# A zinc-ribbon surface of arginines and aromatic rings: notes on a nanobody interface

The target is a zinc-ribbon domain-containing protein from Sphingomonadaceae, and the binder is a nanobody, which meets it mainly through its three CDR loops. No binding has been measured here: the structures and the effects described alike are what a structure prediction model computes. Residues are numbered in order along each chain as shown, not by an antibody scheme.

Target sequence: MLEATTILEAAIQSRAVLVTCGCGRRARYWAPGLWWRFHRCGWNDEFGQALARFRCRSCSERAGHRIRPQRIEVVREGPGEIVLPEPEPRAWKRALSRFR

Starting design: QVQLQESGGGLVQAGGSLRLSCAASGNTSGIDNMGWYRQAPGKERELVASITSSGSTIYADSVKGRFTISRDNAKNTVYLQMNSLKPEDTAVYYCAALKLTGSTGGGYIVLGYPYWGQGTQVTVSS

The predicted pose of the binder on its target:
């Protein structure tokens, strides 16, 4: 069993991605829609790099500057709490073919 | 800066129906997912239903077949039609919204649902 290290890998595994801030705030995203958002924006979806694309609003307001979450991980529960628009079928098929 | 205003809550007998509305105002550009959460006393807030701007929906298992979420994208308004209500549906119902912001190379996601309404009480008596 391979552990996903990118949002695309989590999406292929039909899993959710859990993002957690140091303040305890958490959000669970269904991976295919989250990947599609990253893909459309040209963002690096490797978990370490992907964290830079999130902001915790309450921590950022408290700190007076932008605060990103501390942790991103795959969870087995699906779908996620937040389901963003699904990938276009052609883009998804292309992503799958390159992953093989 | 998005403000969410719920309406339609109230007291209803078991088996009855209610329709909740939630209108978004302020800087509504980029709003995508909108949805309904509920919280009963002593329980954690839970997802009831959500809908994307393209019309994709998710329902909690406990409300499938009884509740229908819909939206009017032109008005940035989401509705929850609640039928066959049960005492277990008693809770404060909250509207939530998120924005999908960002362009090629730029932008970010605010963790979770950054925008919440103040809630509307739904009470179902037996």
């Amino acid at each position: 069993m391979l552990e996903a290290t990118t949002i695309l890998e989590a999406a292929i595994q039909s899993r959710a991605v859990l993002v957690t801030c140091g303040c305890g705030r958490r959000a669970r995203y269904w991976a295919p829609g989250l990947w599609w958002r990253f893909h459309r924006c040209g963002w690096n979806d490797e978990f370490g790099q992907a964290l830079a694309r999130f902001r915790c609003r309450s921590c950022s307001e408290r700190a007076g500057h932008r605060i990103r979450p501390q942790r991103i991980e795959v969870v087995r529960e699906g779908p996620g709490e937040i389901v963003l628009p699904e990938p276009e079928p052609r883009a998804w098929k292309r992503a799958l073919s390159r992953f093989r | 800066q998005v403000q969410l205003q719920e309406s339609g809550g109230g007291l209803v007998q078991a088996g009855g129906s209610l329709r909740l509305s939630c209108a978004a105002s302020g800087n509504t550009s980029g709003i995508d997912n909108m949805g309904w959460y509920r919280q009963a006393p002593g329980k954690e807030r839970e997802l009831v239903a959500s809908i994307t701007s393209s019309g994709s929906t998710i329902y909690a298992d406990s409300v499938k077949g009884r509740f229908t979420i819909s939206r009017d994208n032109a008005k940035n308004t989401v509705y929850l039609q609640m039928n066959s209500l049960k005492p277990e549906d008693t809770a404060v119902y909250y509207c939530a919204a998120l924005k999908l912001t960002g362009s090629t190379g730029g932008g970010y996601i605010v963790l979770g649902y950054p925008y919440w309404g103040q809630g509307t009480q739904v009470t179902v008596s037996s």

The chemical problem is a mixed surface. The target offers many arginines (R25, R26, R37, R53, R55, R57, R66), and among them lie the greasy and aromatic faces of W30, F38, W43 and F54. Beside these runs a loop, I82 to P85, that is mostly greasy but flanked by the acids E81 and E86. A binder has to satisfy positive charge, cover grease and pair with exposed backbone, all at once.

In the starting model, CDR3 does most of this work. I109 and L111 cover greasy patches while their backbones pair with the target's, and CDR1 and CDR2 lean on the loop around V83 and P85.

## T101Y with G107V

Both changes fall in CDR3. In the starting design, the backbone of T101 hydrogen-bonds to the target's R37, and the backbone of G107 does the same with R53.

The variant is a much poorer predicted binder, so the starting design stands. The model finds no placement it trusts, which leaves no new contacts to read. Tyrosine is far larger than threonine and may not fit at 101, but the two changes came together and neither can be blamed alone.

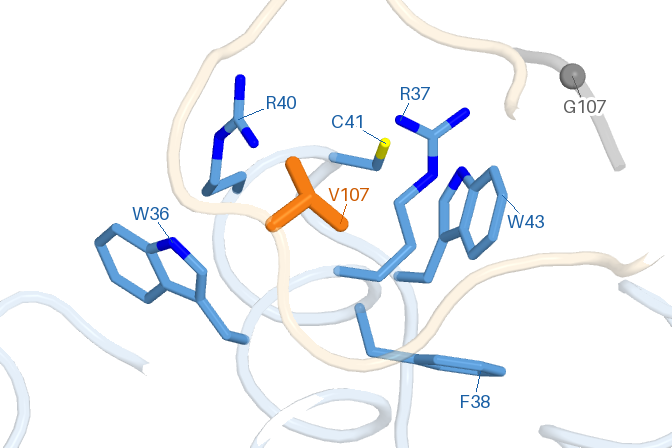
Close-up of G107V, the variant laid onto the earlier design's pose, with target residues W36, R37, F38, R40, C41 and W43; old side chain gray, new one orange, target blue. Each close-up shows one of several predicted models, with close polar atoms joined by dashes; some don't hold up in repeat predictions, and the text doesn't count them.

## S103F with Y115W

S103, in CDR3, makes only slight contact with the target's C41. Y115, near the end of the same loop, just brushes R57.

This variant is predicted to bind better and becomes the best design so far. F103 now rests against R37, R40 and C41, while W115 still only grazes R57. Elsewhere, Y108 gives up its contact with R53. An aromatic ring can sit favorably against arginine side chains, which may be what F103 adds, though Y115W is not tested separately.

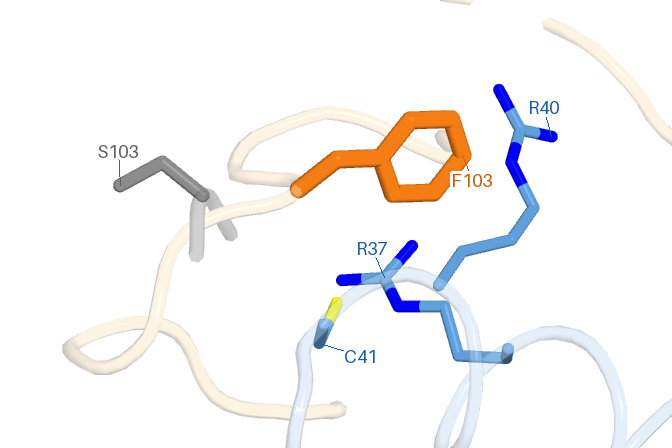
Close-up of S103F with target residues R37, R40 and C41.

## N33E, G112S and Y113G

N33, in CDR1, uses its side chain to hydrogen-bond to the backbone of the target's V83, and it also touches L84. In CDR3, the backbone of G112 bonds to Y29, and the ring of Y113 lies against I82.

Together the three changes are predicted to destabilize the complex severely, and the best design so far is kept. No reliable pose emerges. Glycine has no side chain to cover I82, so losing the tyrosine is one likely cost among three possible ones.

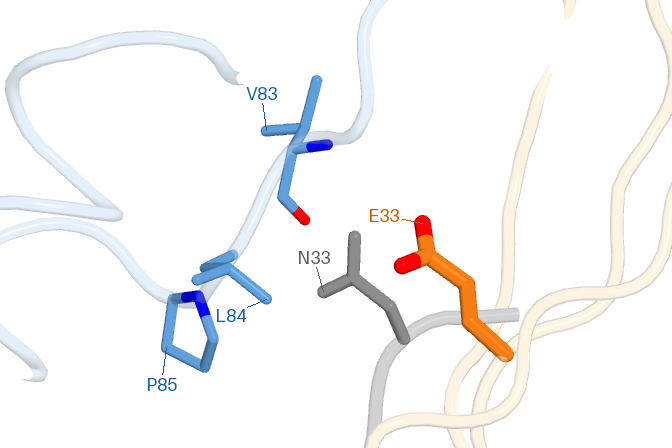
Close-up of N33E with target residues V83, L84 and P85.

## N33E, I109V and G112D

N33 and G112 hold the contacts just described. I109, in the middle of CDR3, covers R37, W43 and F54, and its backbone pairs with the backbones of R53 and R55.

The predicted effect is strongly negative, and the variant is dropped. Again the model cannot settle the binder on the target. The loop that N33 faces already carries E81 and E86, so a negative glutamate may be unwelcome there. The trial does not separate that from the other two changes.

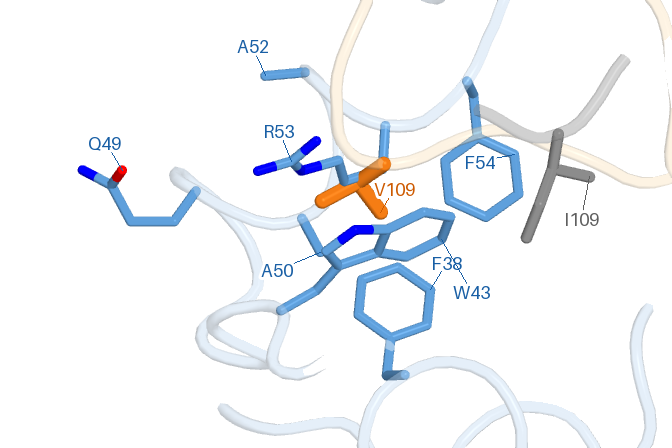
Close-up of I109V, the variant laid onto the earlier design's pose, with target residues F38, W43, Q49, A50, A52, R53 and F54.

## G105I with G112E

Two CDR3 glycines change. The backbone of G105 hydrogen-bonds to the target's W43 and R53, and that of G112 to Y29.

The variant is predicted to bind far worse, and the best design so far is unchanged. Its pose is too uncertain to interpret. Each glycine gains a sizeable side chain where only backbone was in use, so crowding is a reasonable suspicion, at one site or both.

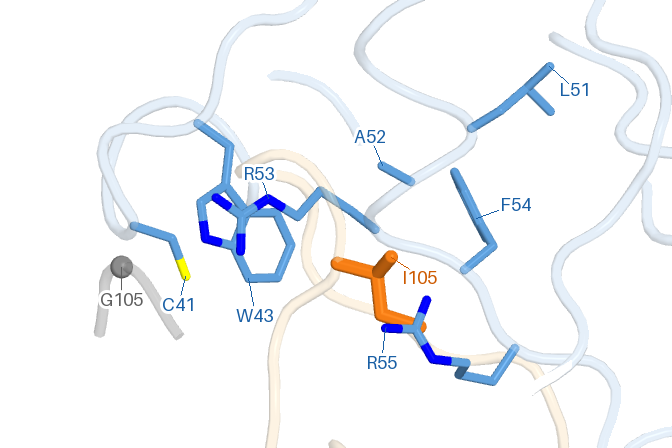
Close-up of G105I with the variant laid onto the earlier design's pose and target residues C41, W43, L51, A52, R53, F54 and R55.

## N33T with Y113K

The N33 side chain bonds to the backbone of V83 and touches L84; Y113 covers I82.

This pair makes a much poorer predicted binder and is not carried forward. No dependable contacts remain to compare. Threonine could in principle still hydrogen-bond at 33, so the swap of an aromatic ring for a charged lysine beside greasy I82 looks the likelier fault, though this is unproven.

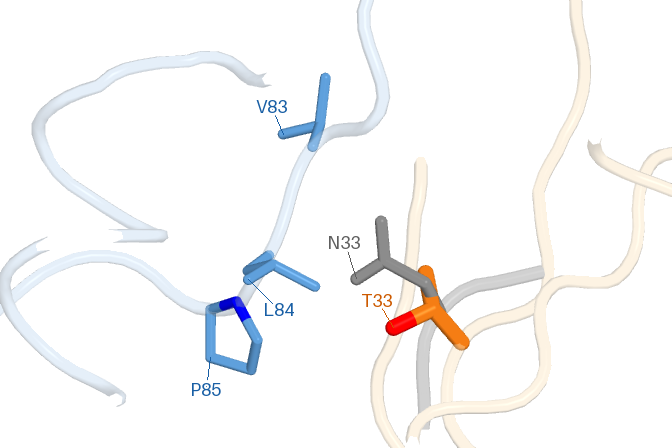
Close-up of N33T with target residues V83, L84 and P85.

## G107P with G112Q

The backbone of G107 hydrogen-bonds to the target's R53, and that of G112 to Y29.

The complex is predicted to be greatly destabilized, and the earlier design stays in place. The model offers no trustworthy arrangement. Proline is the most rigid residue and glycine the most flexible, so G107P may prevent the loop from taking the shape it needs. G112Q changed alongside it and could matter as much.

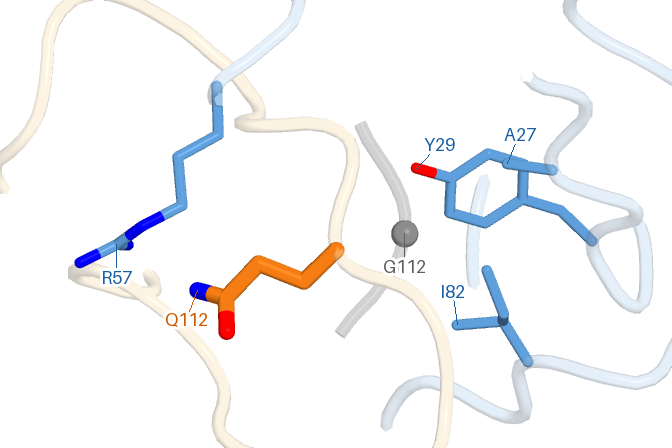
Close-up of G112Q with target residues A27, Y29, R57 and I82.

## Y108R with P114Y

Y108, in CDR3, lies against the target's R55. The backbone of P114, near the loop's end, hydrogen-bonds to R57.

The prediction is markedly worse, and neither change is kept. The binder's position can no longer be assigned with confidence. Arginine at 108 would bring positive charge to a patch that already holds R53, R55 and R66, and like charges repel. The share owed to P114Y is unknown.

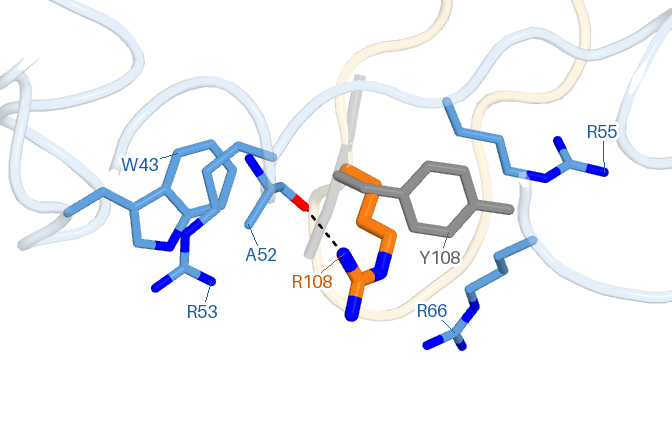
Close-up of Y108R with target residues W43, A52, R53, R55 and R66.

## K99Y with G112Y

K99, in CDR3, has no lasting contact with the target. G112 has its backbone bond to Y29.

The variant is predicted to bind much worse, so the best design so far holds. The pose is again unresolved. Since K99 was doing little at the interface, suspicion leans toward G112Y, which puts a large ring where there was no side chain. That remains a leaning, because K99Y may disturb the loop itself.

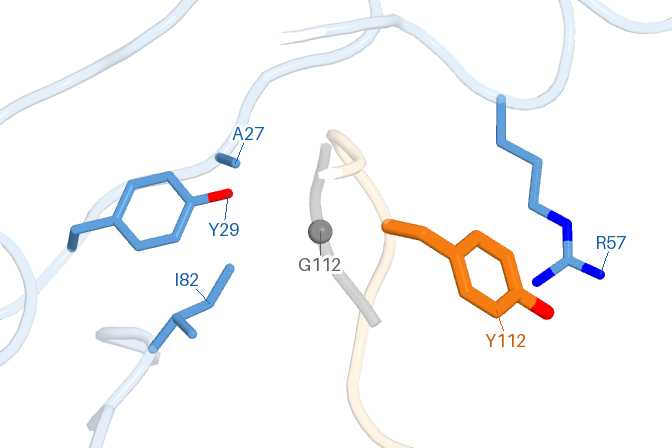
Close-up of G112Y with target residues A27, Y29, R57 and I82.

## T52V, F103K and I109S

T52, in CDR2, sits against the target's P85. F103 rests on R37, R40 and C41, and I109 covers R37, W43 and F54 while its backbone pairs with R53 and R55.

The predicted effect is heavily negative, and all three changes are set aside. The model loses its confidence in where the binder sits. Lysine at 103 would place a positive charge beside two arginines, a plain electrostatic problem, but the trial cannot rank it against the other changes.

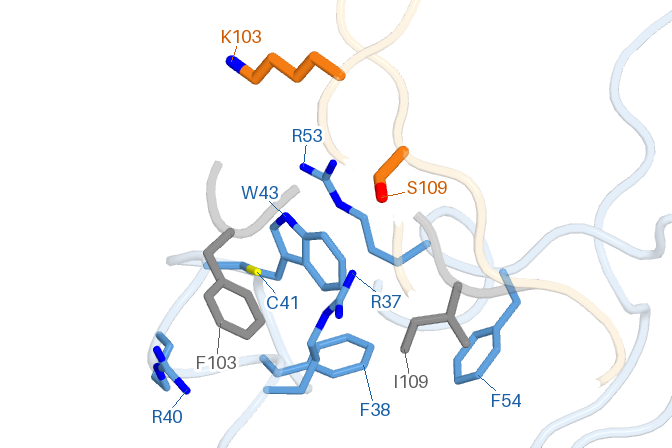
Close-up of I109S and F103K, the variant laid onto the earlier design's pose, with target residues R37, F38, R40, C41, W43, R53 and F54.

## N33S with I109V

N33 bonds through its side chain to the backbone of V83 and touches L84. I109 covers R37, W43 and F54, with its backbone paired to R53 and R55.

This variant is a better predicted binder and becomes the best design so far. S33 keeps the bond to V83. V109 keeps W43, F54 and both backbone pairings but loses R37. T52 gains V83 and L84, while L100 loses P85. Serine is small yet still able to hydrogen-bond, which may suit this spot; the benefit cannot be divided between the two changes.

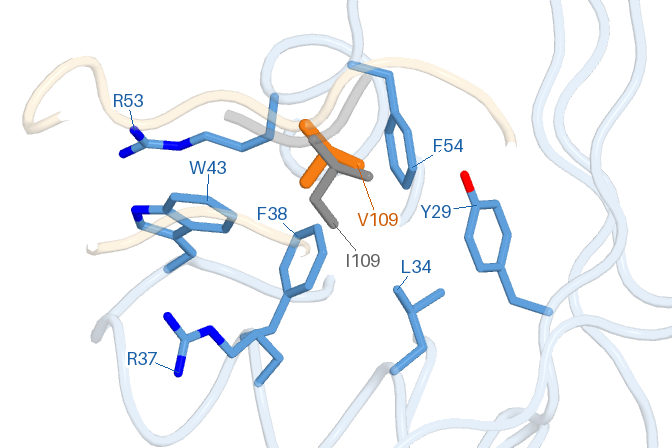
Close-up of I109V with target residues Y29, L34, R37, F38, W43, R53 and F54.

## D32N, T52I and I58V

D32, in CDR1, touches the target's P85. In CDR2, T52 now covers V83, L84 and P85, and I58 lies on V83.

The result is a far poorer predicted binder, and the best design so far remains. No believable pose is returned. The earlier contacts do not explain this: isoleucine at 52 would seem at home among greasy neighbors, and I58V is a mild trim.

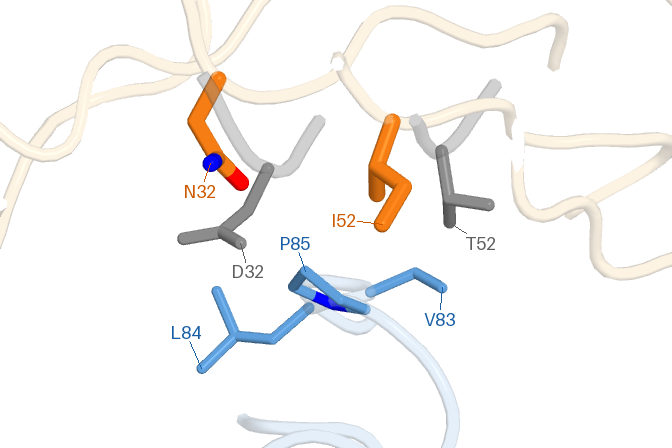
Close-up of T52I and D32N with target residues V83, L84 and P85.

## S50R with L100V

S50, in CDR2, makes only glancing contact with V83. L100, in CDR3, covers the target's R37 and L84.

Predicted binding falls sharply, and the variant is abandoned. Its placement is not reliable enough to describe. Arginine is much longer than serine and may not fit beside V83, though the shorter valine at 100 could also cost some cover over L84.

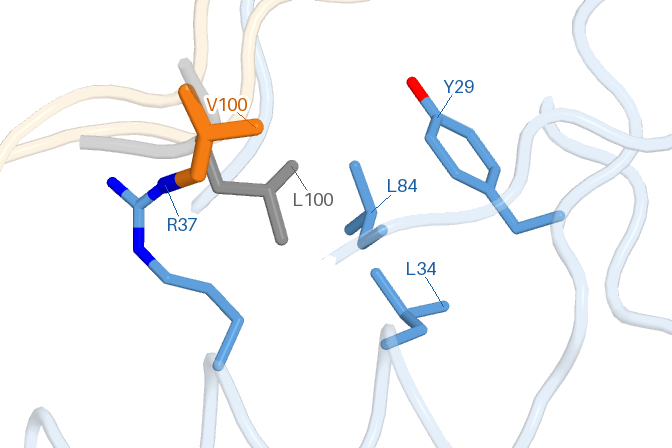
Close-up of L100V with target residues Y29, L34, R37 and L84.

## D32N with F103L

D32 touches P85. In the current design F103 has no steady contact with the target.

The pair is predicted to destabilize the complex badly, so nothing changes in the best design so far. The model does not commit to a pose. With F103 idle, D32N is the more likely cause: asparagine is close to aspartate in size but lacks the negative charge that an arginine-rich surface should favor.

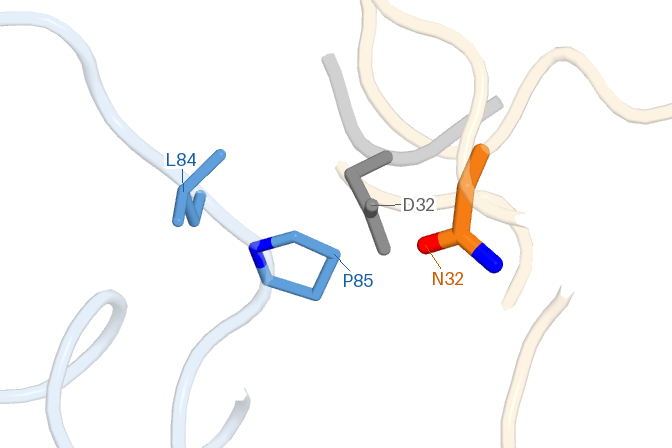
Close-up of D32N with target residues L84 and P85.

## T101D, F103S and V109I

T101 lightly touches the target's R37, C41 and W43, and F103 is still without steady contact. V109 covers W43 and F54 and pairs backbones with R53 and R55.

The variant is predicted to stabilize the complex, and it becomes the best design so far. I109 holds the same contacts as V109, S103 stays free, and D101 touches only R37, lightly. I58 gains W30, while the G107 backbone bond to R53 is lost. Negative charge near R37 is a plausible help, but three changes share the result.

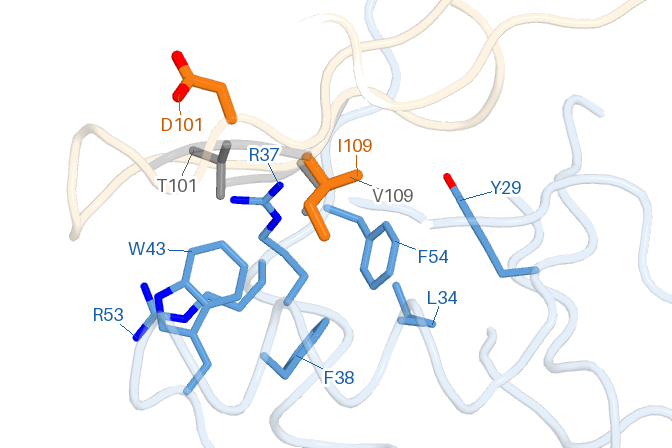
Close-up of V109I and T101D with target residues Y29, L34, R37, F38, W43, R53 and F54.

## D32G, G107S and P114D

In the current design D32 forms a salt bridge with the target's R37 as well as touching P85. G107 lightly touches W43 and R53, and the backbone of P114 bonds to R57.

The variant is predicted to bind far worse and is not kept. This time there is a pose to read, and it differs from the earlier one. D114 forms salt bridges with R55 and R66, and S107 reaches I82 and bonds to R57 through its backbone, but G32 touches nothing steadily. Losing the charge at 32 may outweigh these gains.

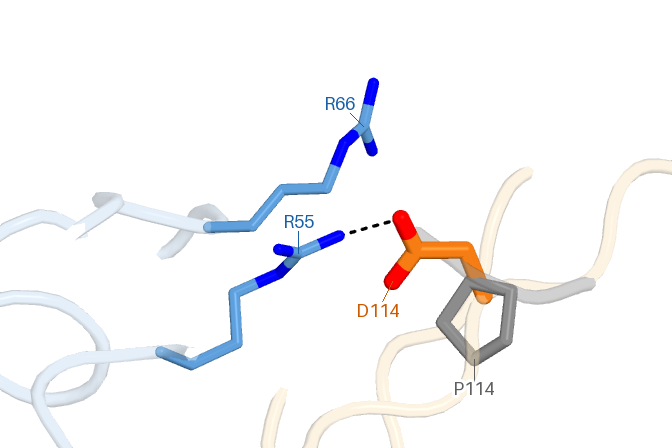
Close-up of P114D, the old binder laid onto the new pose, with target residues R55 and R66.

## I58M with G107W

I58 covers the target's W30 and V83, and G107 lightly touches W43 and R53.

The prediction is essentially level with the best design so far, which is retained. M58 keeps W30 and V83 and adds P79 and G80; W107 touches the same two residues as lightly as glycine did. The contacts do not explain why the wider reach of M58 brings no gain.

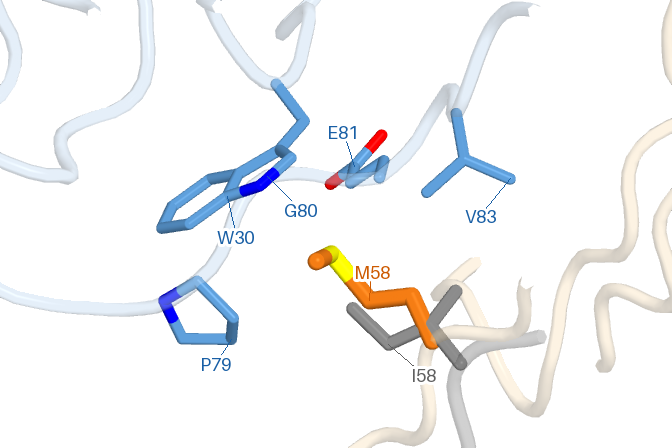
Close-up of I58M with target residues W30, P79, G80, E81 and V83.

## S33I, T52M and L111E

The S33 side chain bonds to the backbone of V83, and T52 covers V83, L84 and P85. L111, in CDR3, lies over V19, R25, A27 and P69, with its backbone paired to R55.

The variant is a much poorer predicted binder, and the best design so far stays. No secure pose is found. Glutamate would put a charge among mostly greasy neighbors, and R25 nearby is evidently not enough to rescue the combination.

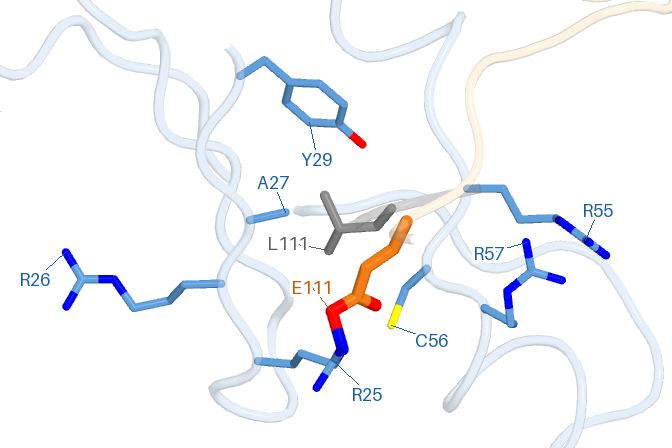
Close-up of L111E with target residues R25, R26, A27, Y29, R55, C56 and R57.

## The best design

The best design is the one reached with T101D, F103S and V109I. Against the start it differs by N33S, T101D and Y115W, and it is predicted to bind far better, with moderate confidence in its modelled interface.

Final design: QVQLQESGGGLVQAGGSLRLSCAASGNTSGIDSMGWYRQAPGKERELVASITSSGSTIYADSVKGRFTISRDNAKNTVYLQMNSLKPEDTAVYYCAALKLDGSTGGGYIVLGYPWWGQGTQVTVSS

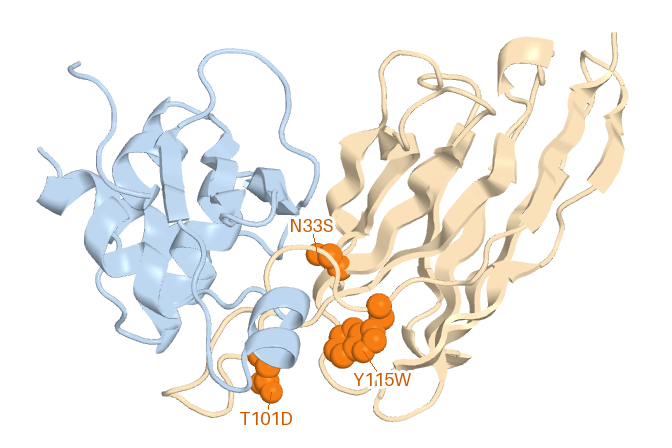
The whole final complex, target pale blue and binder pale orange, with the side chains that differ from the start shown as orange spheres.

## What this target wants from a binder

The predictions favor a CDR3 that lays grease between the arginines. Position 109 wants a branched greasy residue: isoleucine and valine both appear in improved designs, while serine appears only in a failed combination. Leucine at 111 covers V19, A27 and P69, and leucine at 100 covers L84. Tyrosine suits 113, against I82, and 108, among arginines; lysine at the first and arginine at the second both sit in failed variants.

CDR1 favors a small polar residue at 33 that can bond to the backbone of V83, with serine the best found, and aspartate at 32, where the negative charge can meet R37. Every variant that removed that charge did far worse, though always with other changes present. Aspartate at 101 is also favored, with less certainty.

Glycine looks safest at 112, since five different replacements all fell in failed combinations, and probably at 105. Position 107 is less clear, because tryptophan was tolerated there. Keeping threonine at 52 and proline at 114 is prudent, as no replacement at either did well.

Above all, the predictions warn against adding positive charge near the arginines, and against trusting new contacts by themselves: fresh salt bridges did not save one variant, and wider greasy cover did not improve another. Because every variant combined changes, testing them singly would sharpen each of these lessons.